Fitting a Minibinder to a Staphylococcal AraC Effector-Binding Domain

A protein surface that mixes aromatic rings, amides and charges poses a double problem: a binder must cover the nonpolar parts without leaving buried polar groups short of partners. The target here, an AraC effector-binding domain-containing protein from Staphylococcus, offers such a surface to a 66-residue minibinder. Every structure and every effect on binding described here is a computer prediction, not a measurement.

Target sequence: MNYRVEEKVSFIVSGYIREYASGQEAQENIYRFWLDFNEYNNGQYLMGLKNNQLDGLVGLCIPRQSGAMDYLIGVSVNKAINGCETIELPVTKYIVFDAVGKMPESIHRAMKEIHQQVLPKLDITLKNAPFFELYHSGDTEDDNYVTELWFPIE

Starting binder: MKPVEEFTPEEKRIKKAVNKIRAILVKLIDIYAQRHGLTDEEVDELKDFAVEITEELLEYLLEQNQ

This is the structural model for those sequences.
Amino acid sequence: MNYRVEEKVSFIVSGYIREYASGQEAQENIYRFWLDFNEYNNGQYLMGLKNNQLDGLVGLCIPRQSGAMDYLIGVSVNKAINGCETIELPVTKYIVFDAVGKMPESIHRAMKEIHQQVLPKLDITLKNAPFFELYHSGDTEDDNYVTELWFPIE
Amino acid sequence: MKPVEEFTPEEKRIKKAVNKIRAILVKLIDIYAQRHGLTDEEVDELKDFAVEITEELLEYLLEQNQ
């Protein structure tokens, strides 16, 4: 699996948030959040408000010290969108992976390979901080669709 | 405003329609901005007004449906 390292300045993401009791609960229920999000045409709306910091919809995983996981679906923006929740992401480096293929199986395969095979070979420490999926425009059912997976690193 | 999980079918239709109107307004603002050379700050301000007004519209329509 190929990867790149990017440095990002501080930026904000506005969107809709759901809270989950654990990472496992989040993993099992995030698909329902996406279904609801899409049902209300939120993507068409939010994409019109995005800036150029990230080119797409953002699925932001926010780990909590309690073991809870919050998840925000949104876009990068210059200022908070009224009626949305907003999260600020600090200046940091990211390791970025491409998950190729039809969703959601492509992400599940990529996450497994990243954690079991790729990261153990690298002298890299992941930050305990928000990490995200970036969904560009296109058909997520396409076998050639690429989802970007962004992990903050030390 | 109550969680969207608790929306009736009619409230869901209202939310979808308002979000469609929002998408159209944002697109019209972009077209106008390109044609007239508005700054990014001016575009952001117009989009803020559109968001604020359509939030008020959504709240009004949901209240009328109660």

Helix 1 of the binder lies along target Y40, N41, N42, Q44 and Y45 and reaches G48 and L49. Helix 2 also meets target Y45, G48 and L49, along with nearby loop residues such as K79. Each round mutates the current lead, initially the starting binder, and is compared with it.

In the first round, V26->Q is predicted to impair binding severely. Binder V26, in helix 1, rests against target G48 and L49, whereas the variant has no reliable docked position. A polar amide probably suits this nonpolar spot poorly.

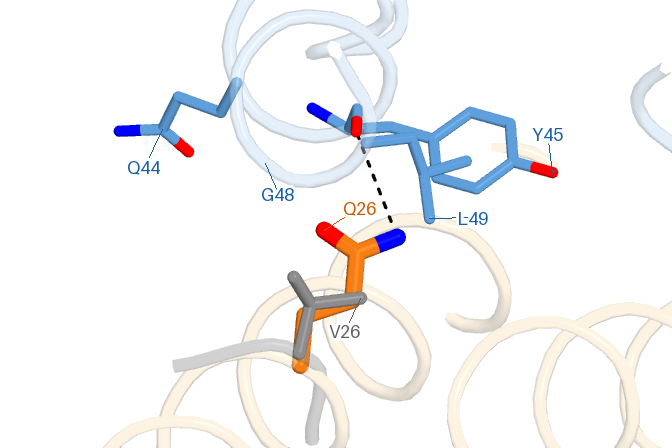
V26->Q near target Q44, Y45, G48 and L49, with the old side chain gray, the new one orange and target residues blue. Only one of the repeated predictions is pictured each time, with dashes for its possible hydrogen bonds; the discussion ignores those that don't recur across predictions.

R22->Y comes out far behind in the prediction. The helix 1 arginine lies against target Y45, and with tyrosine no convincing complex forms. A rigid ring may be unable to follow the flexible arginine's path.

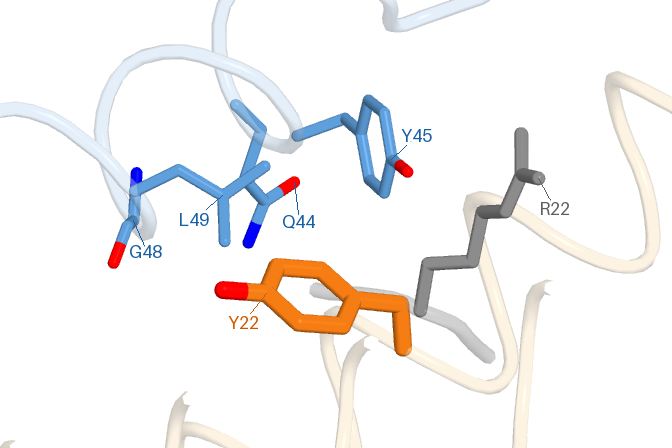
R22->Y beside target Q44, Y45, G48 and L49.

Together, V4->L, K12->E and D44->R are predicted to be strongly deleterious. Binder V4, in the opening loop, and K12, in helix 1, both touch target Y40, while D44, in helix 2, hydrogen-bonds to target N78. The binding mode becomes uncertain, and neither charge reversal nor the larger leucine can be singled out.

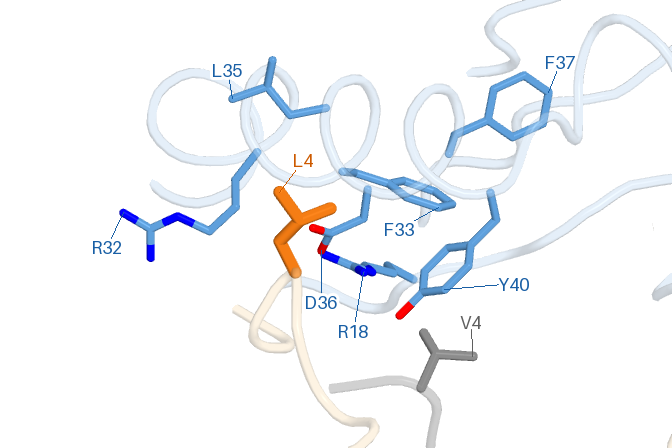
V4->L overlaid on the earlier design's pose, near target R18, F33, F37 and Y40.

A variant with A23->F, D44->L and V51->M is expected to be a much weaker binder. In the lead, A23 of helix 1 touches target Q44, D44 bonds to target N78, and V51 of helix 2 nestles against target Y45, L49 and N82. No dependable pose remains. Crowding or the lost hydrogen bond could be responsible.

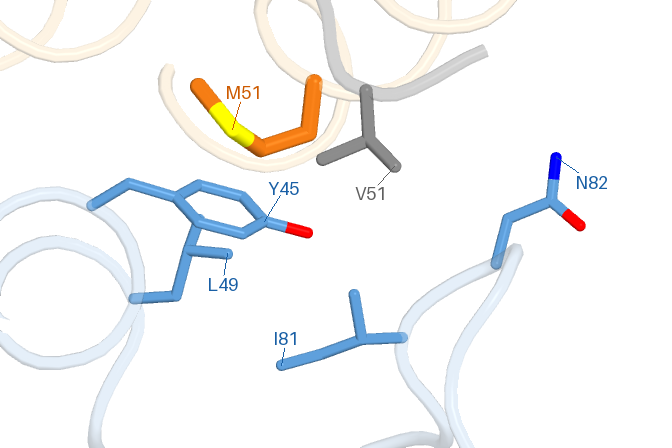
V51->M among target Y45, L49, I81 and N82.

V26->L is predicted to improve binding. Leucine keeps valine's contacts with target G48 and L49 and also reaches Y45, which binder N19 now touches too. The extra nonpolar length seems to fill this patch better. This variant becomes the current lead.

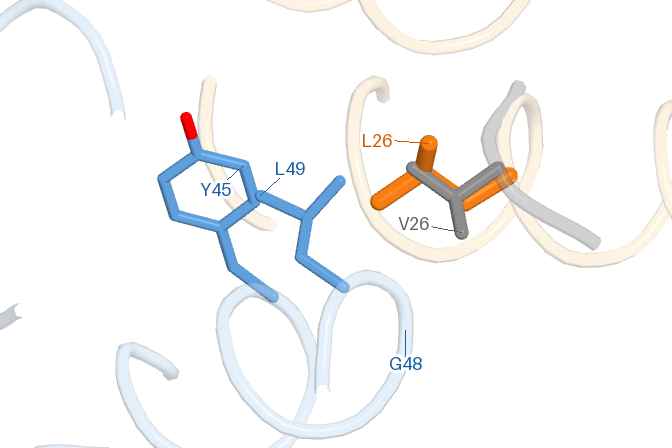
V26->L with target Y45, G48 and L49.

Next, V51->I falls far behind in the prediction. Isoleucine retains target L49 but loses valine's contacts with Y45 and N82. Although binder K16 gains contact with target N41, binder E5 loses its salt bridge to target R18, and binder D48 fits less closely against target K79. The added methyl group may shift how the binder sits.

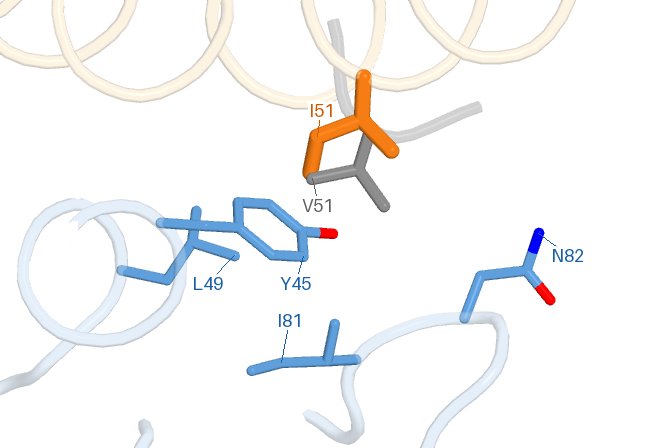
V51->I beside target Y45, L49, I81 and N82.

Combining K12->L, K15->Y and V51->I is predicted to be beneficial. Like the lysines they replace, L12 and Y15 in helix 1 lie against target Y40, and Y15 adds a hydrogen bond to target N42. I51 again touches only target L49. Binder K20 gains contact with target N41, N19 gives up target N42 and Y45, and D48 loosens against K79 while keeping its salt bridge.

Since I51 alone does badly, the gain probably comes from one or both helix 1 mutations, which offer the Y40 ring uncharged, hydrophobic neighbors. All three pass into the current lead.

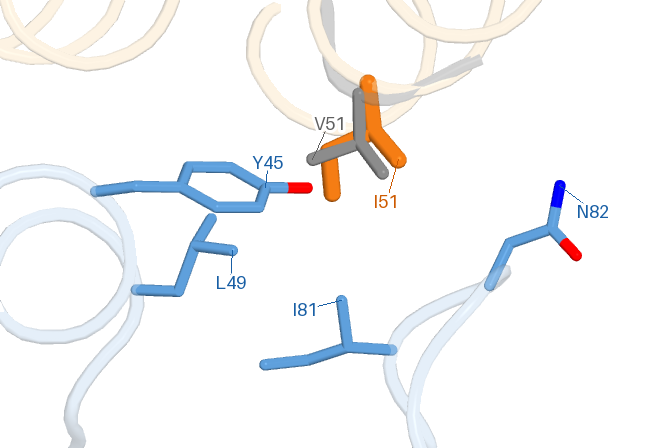
V51->I in the triple variant, with target Y45, L49, I81 and N82.

D48->E is predicted to be neutral. The helix 2 aspartate forms a salt bridge with target K79, which the longer glutamate hardly reaches. That ion pair apparently contributes little, and the lead keeps D48.

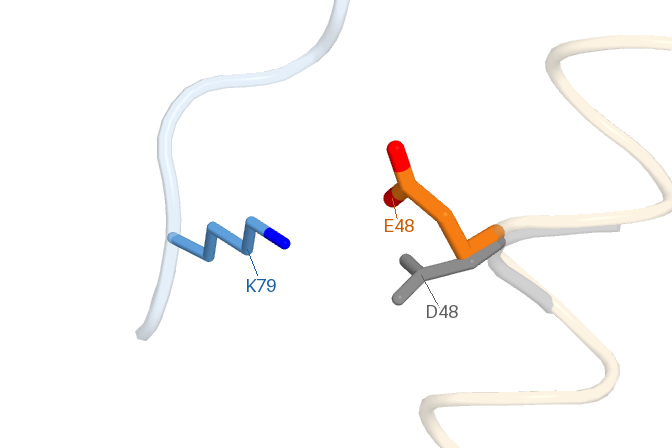
D48->E and target K79.

T39->S comes out level with the lead in the prediction. Neither side chain at this binder loop position makes lasting contact with the target. Binder K20 slips away from target N41 at no evident cost, and the mutation is not retained.

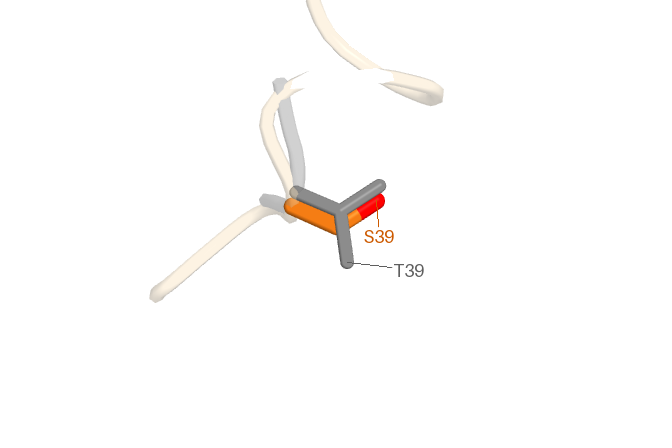
T39->S, with no target residue close enough to be drawn.

The set L12->F, R22->L and L26->V is predicted to impair binding sharply. F12 still meets target Y40 and L22 still meets target Y45, but V26 keeps only target G48, losing Y45 and L49. New contacts from binder N19 and A23 to target Y45, and a hydrogen bond from binder E55 to target N82, do not compensate. The shorter side chains at 22 and 26 are plausible causes, though neither is isolated.

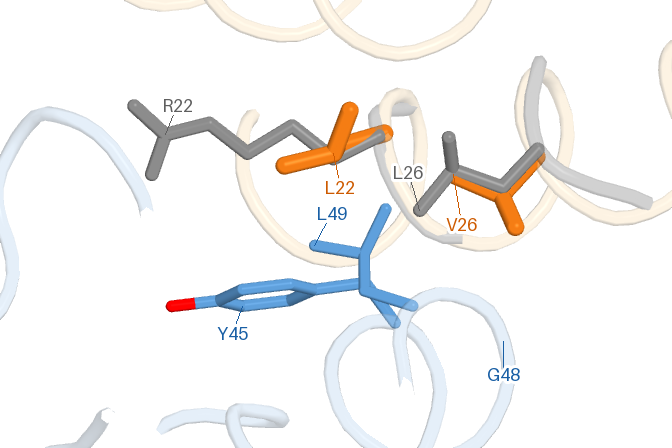
L26->V and R22->L near target Y45, G48 and L49.

With A23->L, L26->V and D48->N, binding is predicted to be about unchanged. V26 again touches only target G48, and uncharged N48 merely grazes target K79. However, L23 extends alanine's contact with target Q44 to Y45, binder N19 also meets Y45, and binder D44 bonds to target N78. These gains may offset the smaller residue at 26. The lead stands.

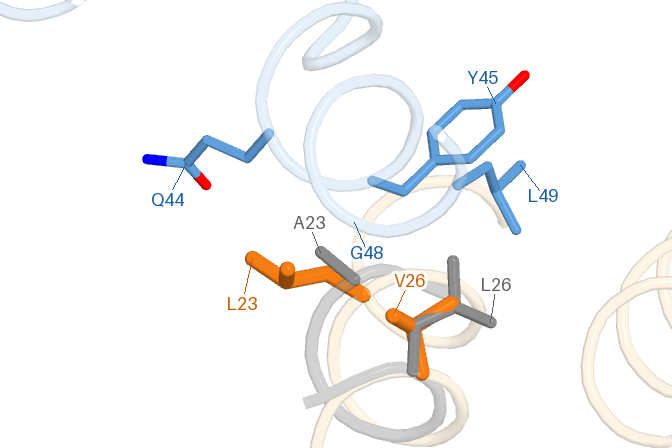
L26->V and A23->L beside target Q44, Y45, G48 and L49.

E5->K is predicted to be neutral. Reversing this charge in the binder's opening loop removes the salt bridge to target R18 and leaves no steady contact, while binder K20 loses target N41. Exposed ion pairs compete with water, which may explain the indifference. The lead keeps E5.

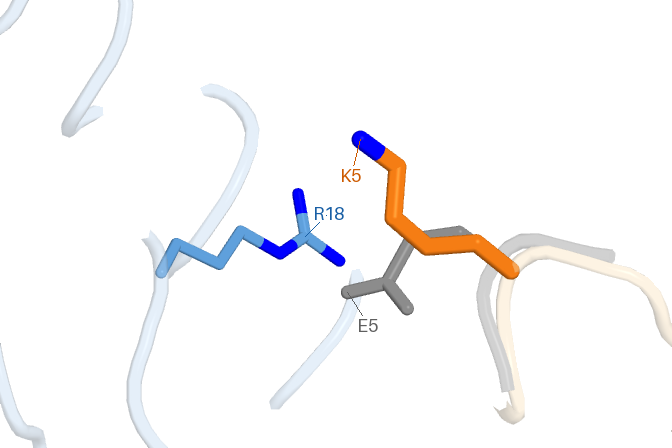
E5->K and target R18.

N19->D, D44->L and K47->R together come out far behind in the prediction. In the lead, N19 of helix 1 touches target N41 and hydrogen-bonds to the Y40 backbone. K47 of helix 2 bonds to the target G48 backbone and leans on L49, while D44 has no steady partner. The variant finds no trustworthy pose. Aspartate lacks asparagine's hydrogen-bond donor and arginine reshapes lysine's, so either could be at fault.

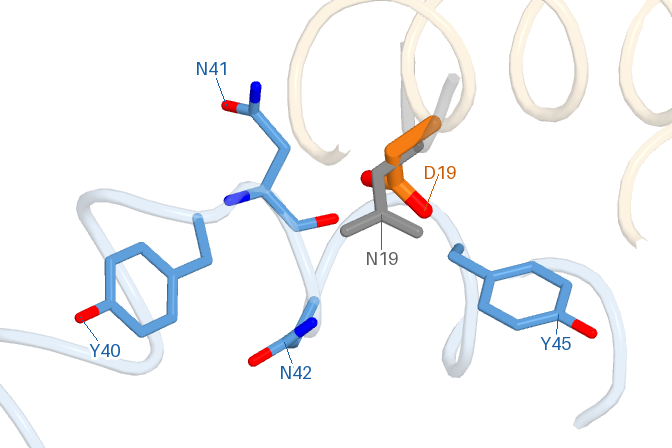
N19->D overlaid on the earlier design's pose, with target Y40, N41, N42 and Y45.

R22->Q is expected to give a far weaker binder. The lead's arginine lies on target Y45, but with glutamine the complex is poorly defined. Tyrosine and glutamine both lack arginine's charge and shape, suggesting that its long chain, perhaps with a cation–π attraction, suits the target ring.

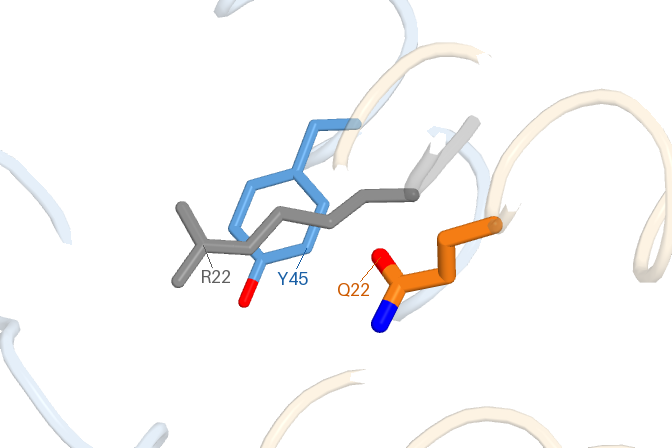
R22->Q and target Y45.

L12->W, R22->Y and L26->I are jointly predicted to be highly deleterious. They alter the lead's contacts with target Y40, Y45, G48 and L49, and no credible pose results. R22->Y is damaging alone in the starting binder, so little can be concluded about the bulky tryptophan or the branched isoleucine.

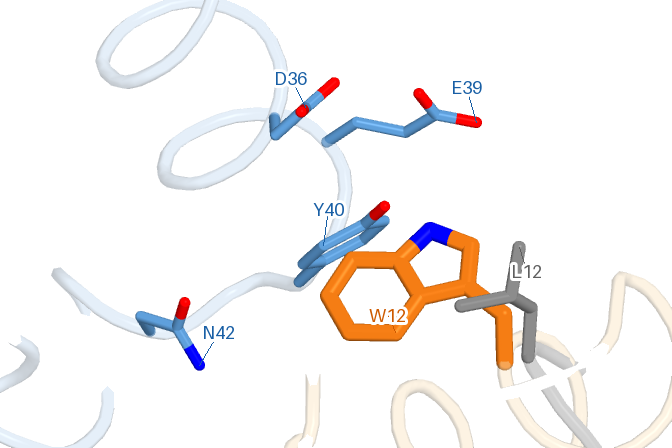
L12->W overlaid on the earlier design's pose, near target D36, E39, Y40 and N42.

K16->Q, L26->M and D44->Y are predicted to impair binding greatly. In the lead, K16 of helix 1 lies across target E39 and Y40, forms a salt bridge with E39, and shares a backbone hydrogen bond with N41. L26 covers target Y45, G48 and L49, and D44 is unengaged. The variant's placement is unresolved. Losing the lysine's charge could matter, as could either other mutation.

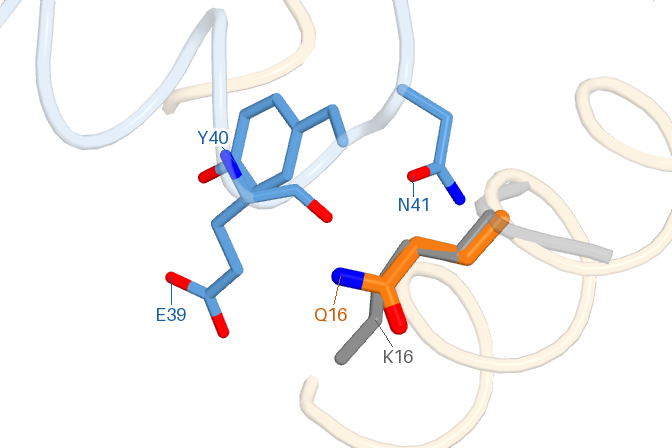
K16->Q overlaid on the earlier design's pose, with target E39, Y40 and N41.

N19->Y lands far behind in the prediction. Asparagine fits against target N41 and bonds to the Y40 backbone, whereas tyrosine yields no well-defined complex. The ring is probably too large to reproduce that close polar contact.

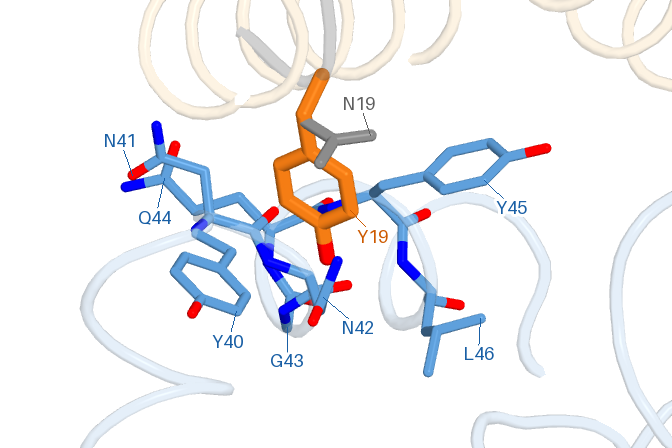
N19->Y overlaid on the earlier design's pose, beside target Y40 through L46.

The best design is therefore the lead from round seven, carrying K12->L, K15->Y, V26->L and V51->I. It is expected to be a much stronger binder than the starting design, and its interface is predicted with confidence.

Final binder: MKPVEEFTPEELRIYKAVNKIRAILLKLIDIYAQRHGLTDEEVDELKDFAIEITEELLEYLLEQNQ

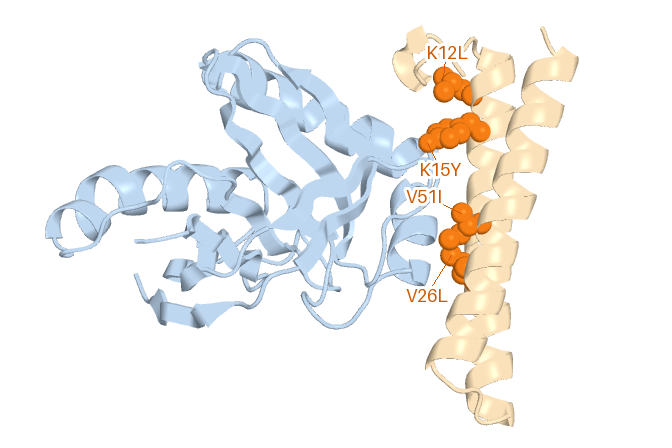
The final complex, with the target pale blue, the binder pale orange and side chains that differ from the start as orange spheres.

For this target, the predictions favor hydrophobic cover at both ends of helix 1. Binder L12 and Y15, supported only as a pair, flank target Y40, with tyrosine also bonding to N42. Leucine at 26 spans target Y45, G48 and L49 better than valine or glutamine. Between them, the predictions favor a compact amide at 19 for the target backbone and arginine at 22 for Y45. Binder K16 and K47 seem worth preserving, although neither is tested alone, while the salt bridges from E5 and D48 appear individually dispensable. The changes to avoid are a polar residue at 26, a bulky ring at 19, replacement of R22, and isoleucine at 51 without the accompanying mutations at 12 and 15.